The target is a lipocalin-like domain-containing protein from Azospirillum.

Target sequence: MTAARRCKVLGKWRLTEADQWDRAYLDLVEPAYIRFDEDGRSEMVFGALQADLGCETGVSIIFFDFEGNDEMTSIHGTGTAELAEDESLEVEISIHHGDEILIKAHRW

Starting nanobody, numbered sequentially along the chain: QLQLVESGGGLVQAGGSLRLSCTASGSVSQMGWFRQGPGKEREFVAYIRVSNGKTYYADSVKGRFTISRDNAKNTLYLQMNSLKSEDTAVYYCAAFDDGEFSSFVWGKGTRVTVSS

Folding the sequences together gives this model.
Amino acid sequence: MTAARRCKVLGKWRLTEADQWDRAYLDLVEPAYIRFDEDGRSEMVFGALQADLGCETGVSIIFFDFEGNDEMTSIHGTGTAELAEDESLEVEISIHHGDEILIKAHRW
Amino acid sequence: QLQLVESGGGLVQAGGSLRLSCTASGSVSQMGWFRQGPGKEREFVAYIRVSNGKTYYADSVKGRFTISRDNAKNTLYLQMNSLKSEDTAVYYCAAFDDGEFSSFVWGKGTRVTVSS
Repeated sequence: MTAARRCKVLGKWRLTEADQWDRAYLDLVEPAYIRFDEDGRSEMVFGALQADLGCETGVSIIFFDFEGNDEMTSIHGTGTAELAEDESLEVEISIHHGDEILIKAHRW
Repeated sequence: QLQLVESGGGLVQAGGSLRLSCTASGSVSQMGWFRQGPGKEREFVAYIRVSNGKTYYADSVKGRFTISRDNAKNTLYLQMNSLKSEDTAVYYCAAFDDGEFSSFVWGKGTRVTVSS
């Protein structure tokens, strides 16, 4: 049982840059975001991907797995979200049997 | 079921060093160390992404602790140098299972006590 923590990464983050995609693709369906909630209802949306997250937290970093869909295809994988010194968020996504993507985000 | 077995904990004087080990019984995508000190919440210590070897550290241990992995032995290490009394804790190995039911799997922990 995890007691209350002051994880600085909780909340909603706008995904603004990715190493493999431009902004138009990130926001293909809707403005891209990742949201970390304490209730276990964390999620992320970018491109055509929509996924639920399972998270473990540190003070300035979250480690997560995800499960969801990319259009009609089921996908899953893992990721990390680390708070940078400039208060942006560095998100690294590893899709199982797929791409690894580095994404920069800002609090939204 | 993925299982994690830690070892290497013990009693050490401040300024000393210890090396923790954690062997995983199956494939993992991410591994790391968390710790829980007396009367404290469990906190993140260090973490490694297996696919690319990228490492992450809590600010409180940066420069003193080094995480590494021996892929052939499926074993995670934590080299702890310049130990302080505030590092006293039970250290837990944790990993994400590389299967469809991705969830954190926890070891049973190994105790580290740093005396002054």

All structures and binding effects described here are computed predictions rather than laboratory measurements.

## Design 1: F96Y and F104M

Going by predicted binding, would I regret ordering F96Y with F104M?

Prediction: No, binding improves. In the binder's CDR3 loop, Y96 keeps phenylalanine's packing against target F63, F64, D65 and T78 and adds a hydrogen bond to the F63 backbone. M104, like F104, rests against target E56, which gains a salt bridge with binder R42. Neither replacement can be credited alone. Both carry forward in the incumbent, the best design so far.

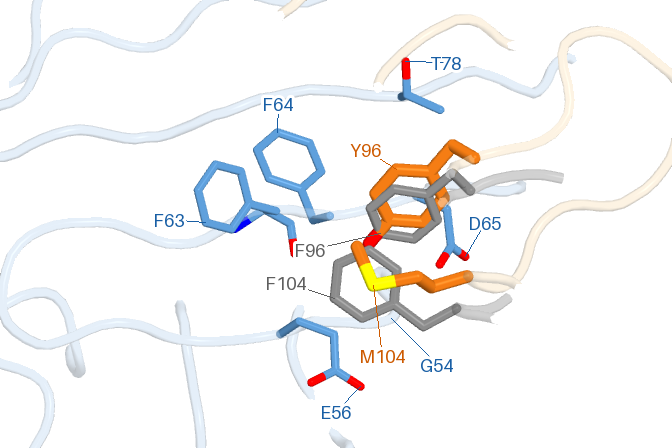
F96Y and F104M (old side chains gray, new ones orange) near target E56, F63, F64, D65 and T78 (blue). Here and below, any dashes link polar atoms that lie close in one sampled model; only those that persist from model to model count as bonds in the text.

## Design 2: Y56P

Is the Y56P variant expected to bind less or more avidly than the incumbent?

Prediction: Less avidly. Binder Y56, just after CDR2, lies across target I61, T80 and E82 and hydrogen-bonds to T80 and E92. Proline retains only the E82 contact, probably because its small ring cannot span these strands.

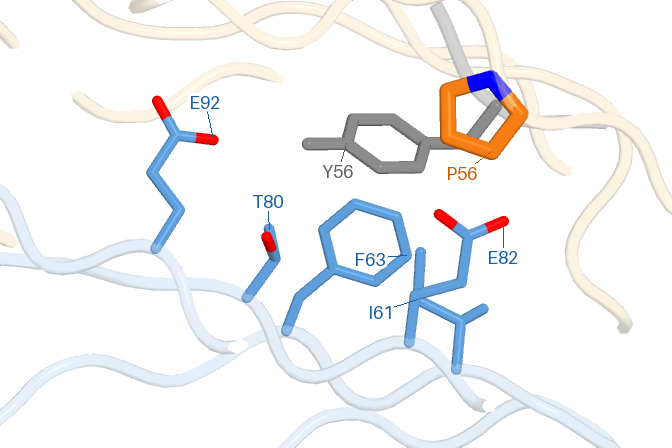
Y56P near target I61, T80, E82 and E92.

## Design 3: Q30F

Does Q30F make the modelled binder less effective at binding?

Prediction: Yes, far less effective. Binder Q30, in the CDR1 region, hydrogen-bonds to target T78. Phenylalanine is bulkier and cannot make that bond, but the variant has no reliable placement on the target, so the cause remains uncertain.

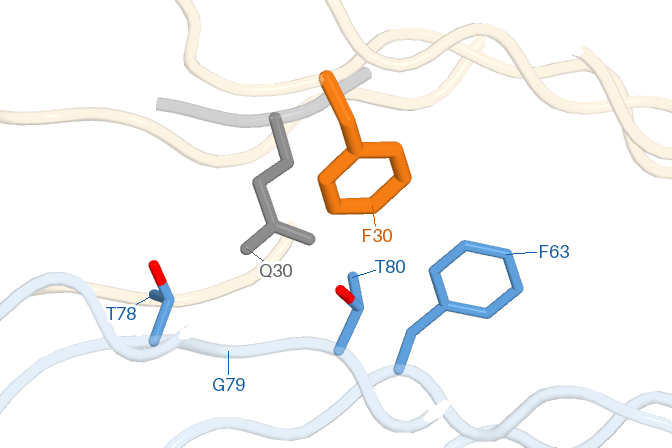
Q30F near target F63, T78, G79 and T80.

## Design 4: Y96L

How should Y96L rank against the incumbent in predicted binding?

Prediction: Far below it. Leucine lacks both the ring that lies against target F63, F64, D65 and T78 and the hydroxyl available to bond with the F63 backbone. These losses are a plausible cause, though no dependable bound structure emerges.

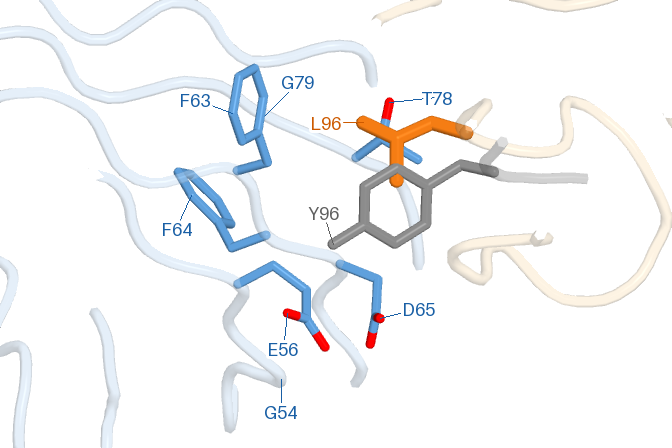
Y96L near target F63, F64, D65 and T78.

## Design 5: S103G

Is S103G something I'd regret ordering, judging by computed binding?

Prediction: No, it improves binding. Serine and glycine at this CDR3 position both only graze target D65, so the contacts do not explain the gain. Glycine may let the loop bend more comfortably. S103G joins the incumbent.

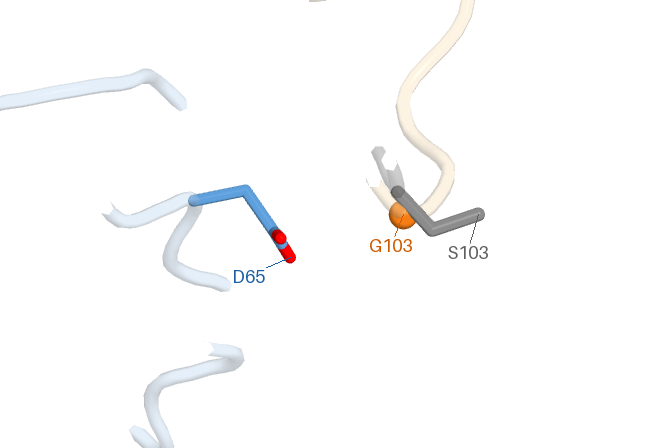
S103G near target D65.

## Design 6: Y56T

Would you expect Y56T to bind less or more avidly than the incumbent?

Prediction: Less avidly. Threonine still touches target I61 and E82 and hydrogen-bonds to E82, but gives up tyrosine's packing and hydrogen bond with target T80. Binder R49 and D98 also lose hydrogen bonds. The new polar contact apparently cannot compensate for the shorter reach.

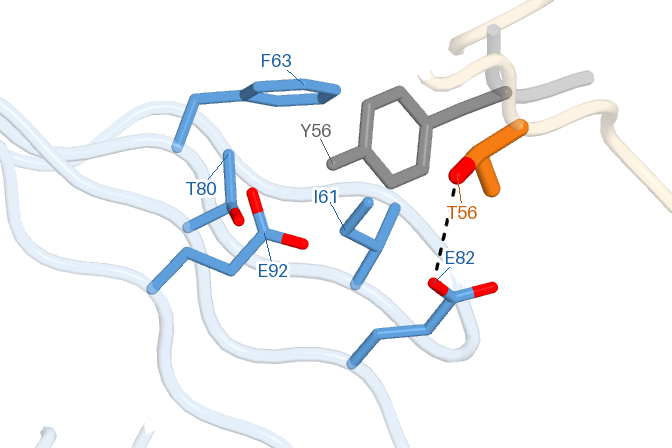
Y56T near target I61, T80 and E82.

## Design 7: R49N

Is R49N predicted to render the binder less effective?

Prediction: No, about equally effective. Binder R49, in CDR2, forms a salt bridge with target E92 and hydrogen bonds to T80, S94 and the E92 backbone. Asparagine hardly reaches target E92 and E100, so contacts alone do not explain the tie. Arginine's bonds may only just repay the cost of removing water from its charge. The incumbent stands.

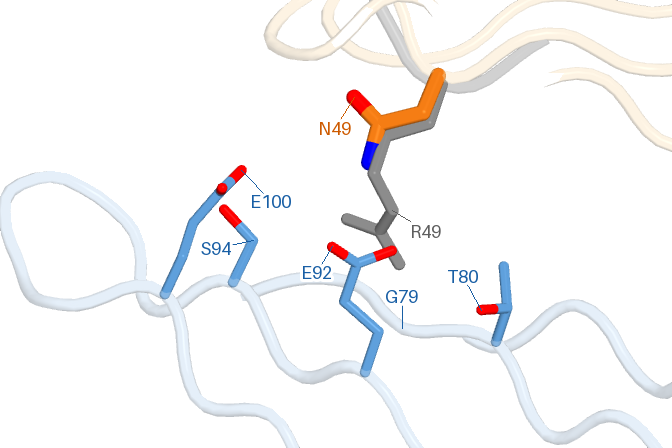
R49N near target T80, E92, S94 and E100.

## Design 8: R49W

Where does R49W rank against the incumbent in modelled binding?

Prediction: Above it. Tryptophan gives up the salt bridge with target E92 but spreads over G79, T80, E92, I93, S94 and E100, still hydrogen-bonding to T80. Target G79 has no side chain, which may leave room for a broad ring to lie against the strands. That coverage seems to outweigh losses elsewhere, including the bond from binder Y56 to target T80. R49W is carried forward.

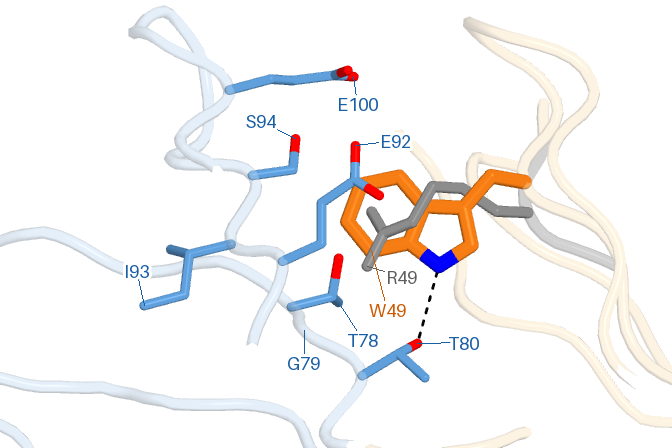
R49W near target G79, T80, E92, I93, S94 and E100.

## Design 9: Q30L

Would the binding forecast make me regret ordering Q30L?

Prediction: Probably; binding gets worse. Leucine trades the hydrogen bond to target T78 for packing against target F63. Binder S29 picks up a bond to T78, but binder W49 loses its bond to target T80 and some packing. Glutamine may help to seat the neighbouring interface.

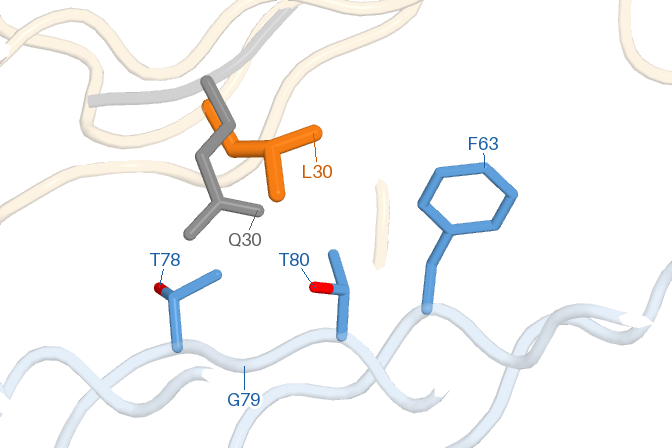
Q30L near target F63, T78 and T80.

## Design 10: K54H and Y56L

With K54H and Y56L together, is binding predicted to be less or more avid than the incumbent's?

Prediction: Far less avid. H54 replaces lysine's salt bridge to target E92 with a hydrogen bond. L56 touches target T80 but no longer reaches I61 or E82, and binder W49 loses contacts too. Earlier results make the loss of Y56 a likely contributor, but this design cannot separate the replacements.

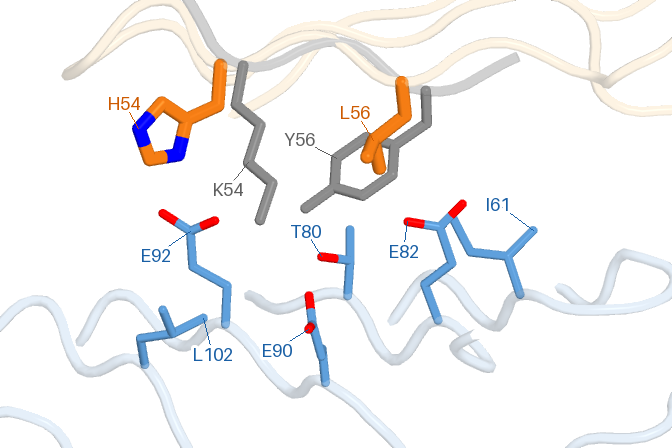
K54H and Y56L near target I61, T80, E82, E90 and E92.

## Design 11: S29Q

Does S29Q leave the binder less effective in computed binding?

Prediction: No, about as effective. Binder S29 only brushes target T78, whereas the longer glutamine hydrogen-bonds to T78 and S94. The cost of holding a flexible side chain still may cancel that gain. The incumbent keeps S29.

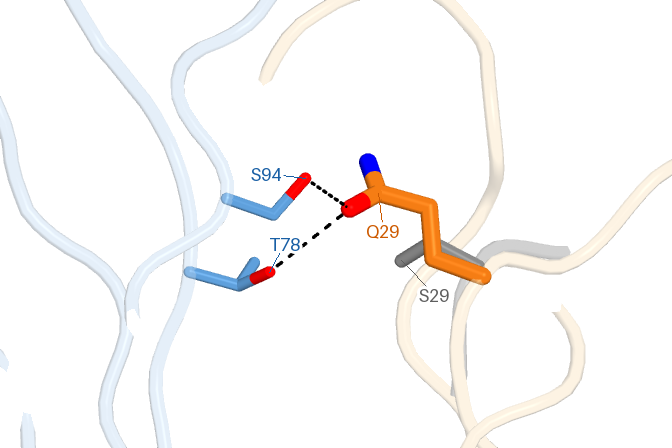
S29Q near target T78 and S94.

## Design 12: Y56V

How should Y56V be ranked against the incumbent for expected binding?

Prediction: Far below it. Valine keeps contact with target E82 but loses I61 and T80, while binder W49 loses its bond to T80. A hydrophobic side chain without tyrosine's reach seems insufficient here.

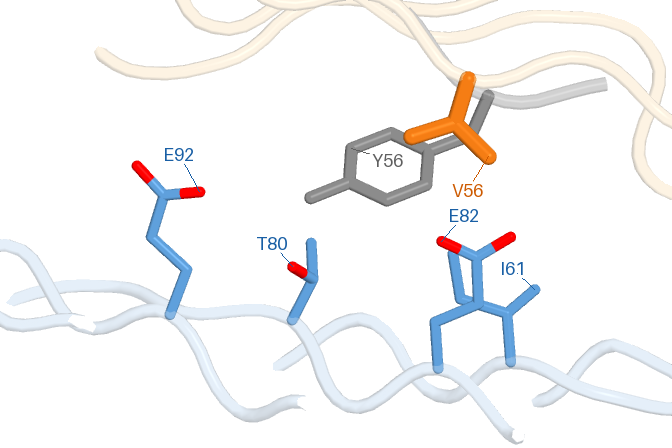
Y56V near target I61, T80 and E82.

## Design 13: Q30M and W49R

On modelled binding, is Q30M with W49R an order I'd regret?

Prediction: Probably; binding gets much worse. M30 lies against target F63, G79 and T80 but lacks the hydrogen bond to T78. R49 restores the salt bridge with target E92 at the expense of tryptophan's broad coverage. Arginine ranks below tryptophan in design 8, so it probably contributes; methionine's share is unknown.

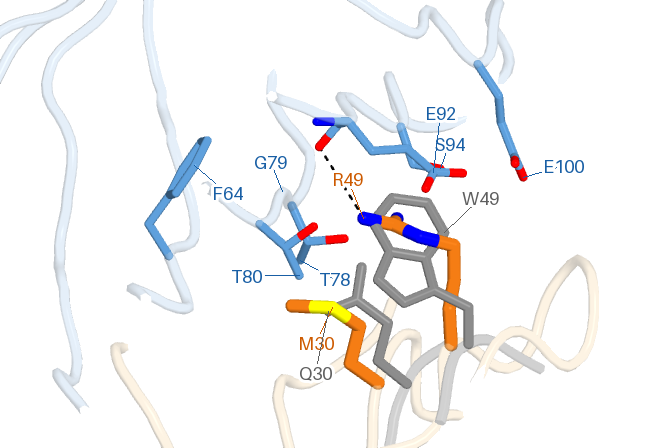
Q30M and W49R near target T78, G79, T80 and E92.

## Design 14: D98H

Can you tell me whether D98H is expected to bind less or more avidly than the incumbent?

Prediction: About equally avidly. Binder D98, in CDR3, uses its backbone to hydrogen-bond to H96 in a target loop, while the new histidine makes only glancing contact there. That bond appears to matter little. D98 stays.

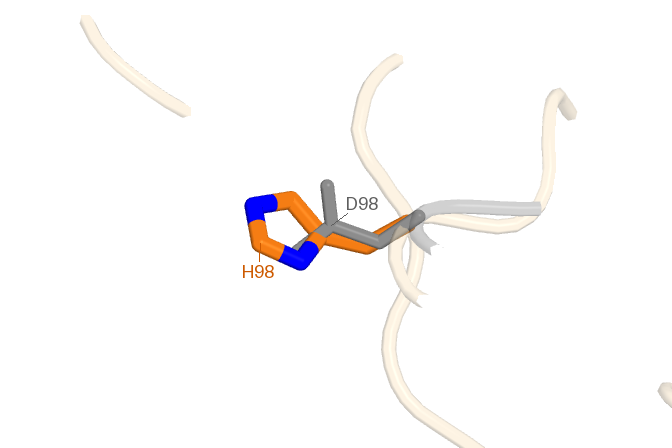
D98H, with no target residue close enough to be drawn.

## Design 15: F101R

Is F101R expected to make the binder less effective?

Prediction: No, roughly as effective. Binder F101, in CDR3, rests against target D65, E67 and H76. Arginine loses D65 but adds a salt bridge to E67 and a bond from its own backbone to H76. The trade appears even on this polar patch, and the incumbent retains F101.

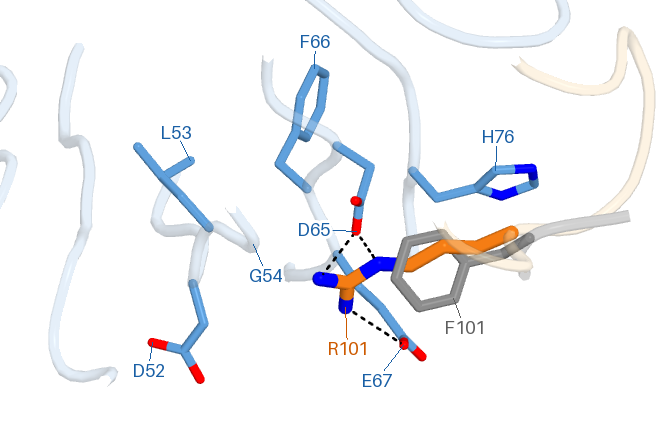
F101R near target D65, E67 and H76.

## Design 16: K54N

Where should K54N stand against the incumbent in predicted binding?

Prediction: About level with it. In CDR2, asparagine exchanges the salt bridge to target E92 for a hydrogen bond, and binder Y56 also bonds to E92. The positive charge seems dispensable, which adds to the suspicion on Y56L in design 10. The incumbent is unchanged.

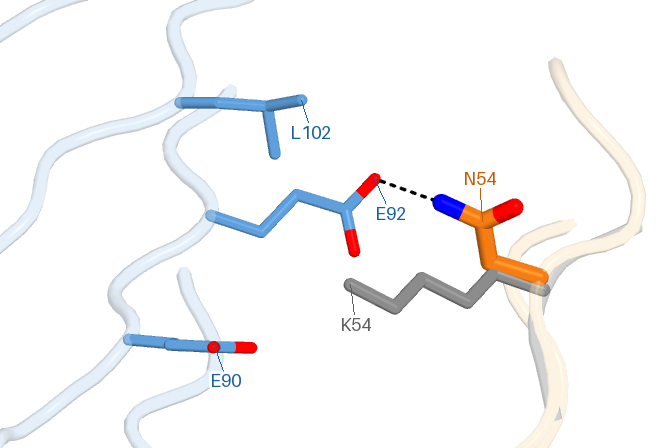
K54N near target E90, E92 and L102.

## Design 17: Y96W

As far as computed binding goes, would I regret ordering Y96W?

Prediction: Probably; binding worsens. Tryptophan lies against target F63, F64, D65 and T78, but loses tyrosine's hydrogen bonds to the D65 side chain and the backbone of F64 and D65. This strand appears to reward a well-placed hydroxyl more than a larger ring.

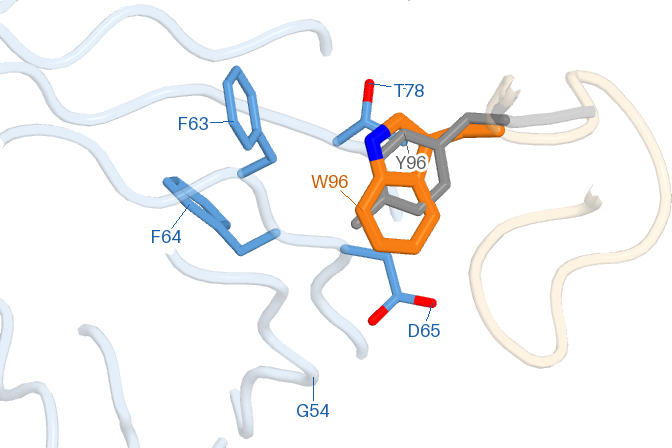
Y96W near target F63, F64, D65 and T78.

## Design 18: Y56N

Is Y56N predicted to bind less or more avidly than the incumbent?

Prediction: Far less avidly. Short, polar asparagine presumably cannot reproduce tyrosine's packing across target I61, T80 and E82. The variant cannot be placed reliably on the target, so its contacts are unknown.

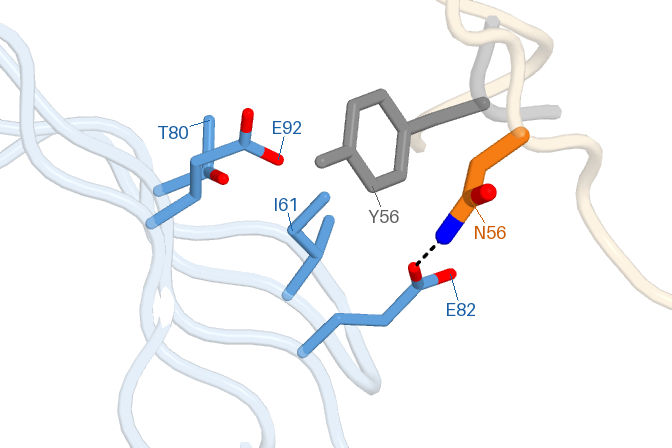
Y56N near target I61, T80, E82 and E92.

## What the predictions favor

The best design overall is design 8, carrying F96Y, F104M, S103G and R49W. It is predicted to bind far better than the start, with a confidently modelled interface.

Final sequence: QLQLVESGGGLVQAGGSLRLSCTASGSVSQMGWFRQGPGKEREFVAYIWVSNGKTYYADSVKGRFTISRDNAKNTLYLQMNSLKSEDTAVYYCAAYDDGEFSGMVWGKGTRVTVSS

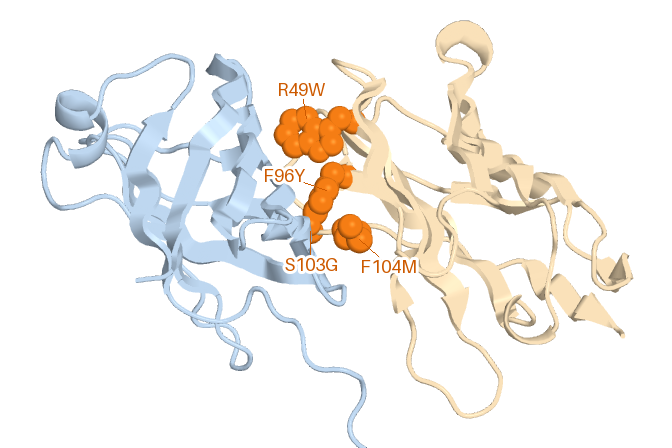
The final complex, with the target pale blue, the binder pale orange and side chains that differ from the start as orange spheres.

The predictions favor aromatic side chains that cover the target's strands and can also hydrogen-bond. Binder W49 covers the patch around target G79, T80 and E92; binder Y56 spans target I61, T80 and E82; and binder Y96 bonds to the strand at target F64 and D65. Binder Q30 supplies a polar partner for target T78. Glycine is favored at binder position 103 for reasons the contacts leave open, while M104 is supported only together with Y96. Binder F34, F44 and Y47 meet target F63, and binder R42 and W106 meet target E56, though none of these is varied.

The replacements to avoid, on these predictions, are smaller side chains at binder position 56, hydrophobic ones at 30, and leucine or tryptophan at 96. Binder positions 29, 54, 98 and 101 tolerate the single replacements tried, but new hydrogen bonds or a new salt bridge there bring no clear predicted gain.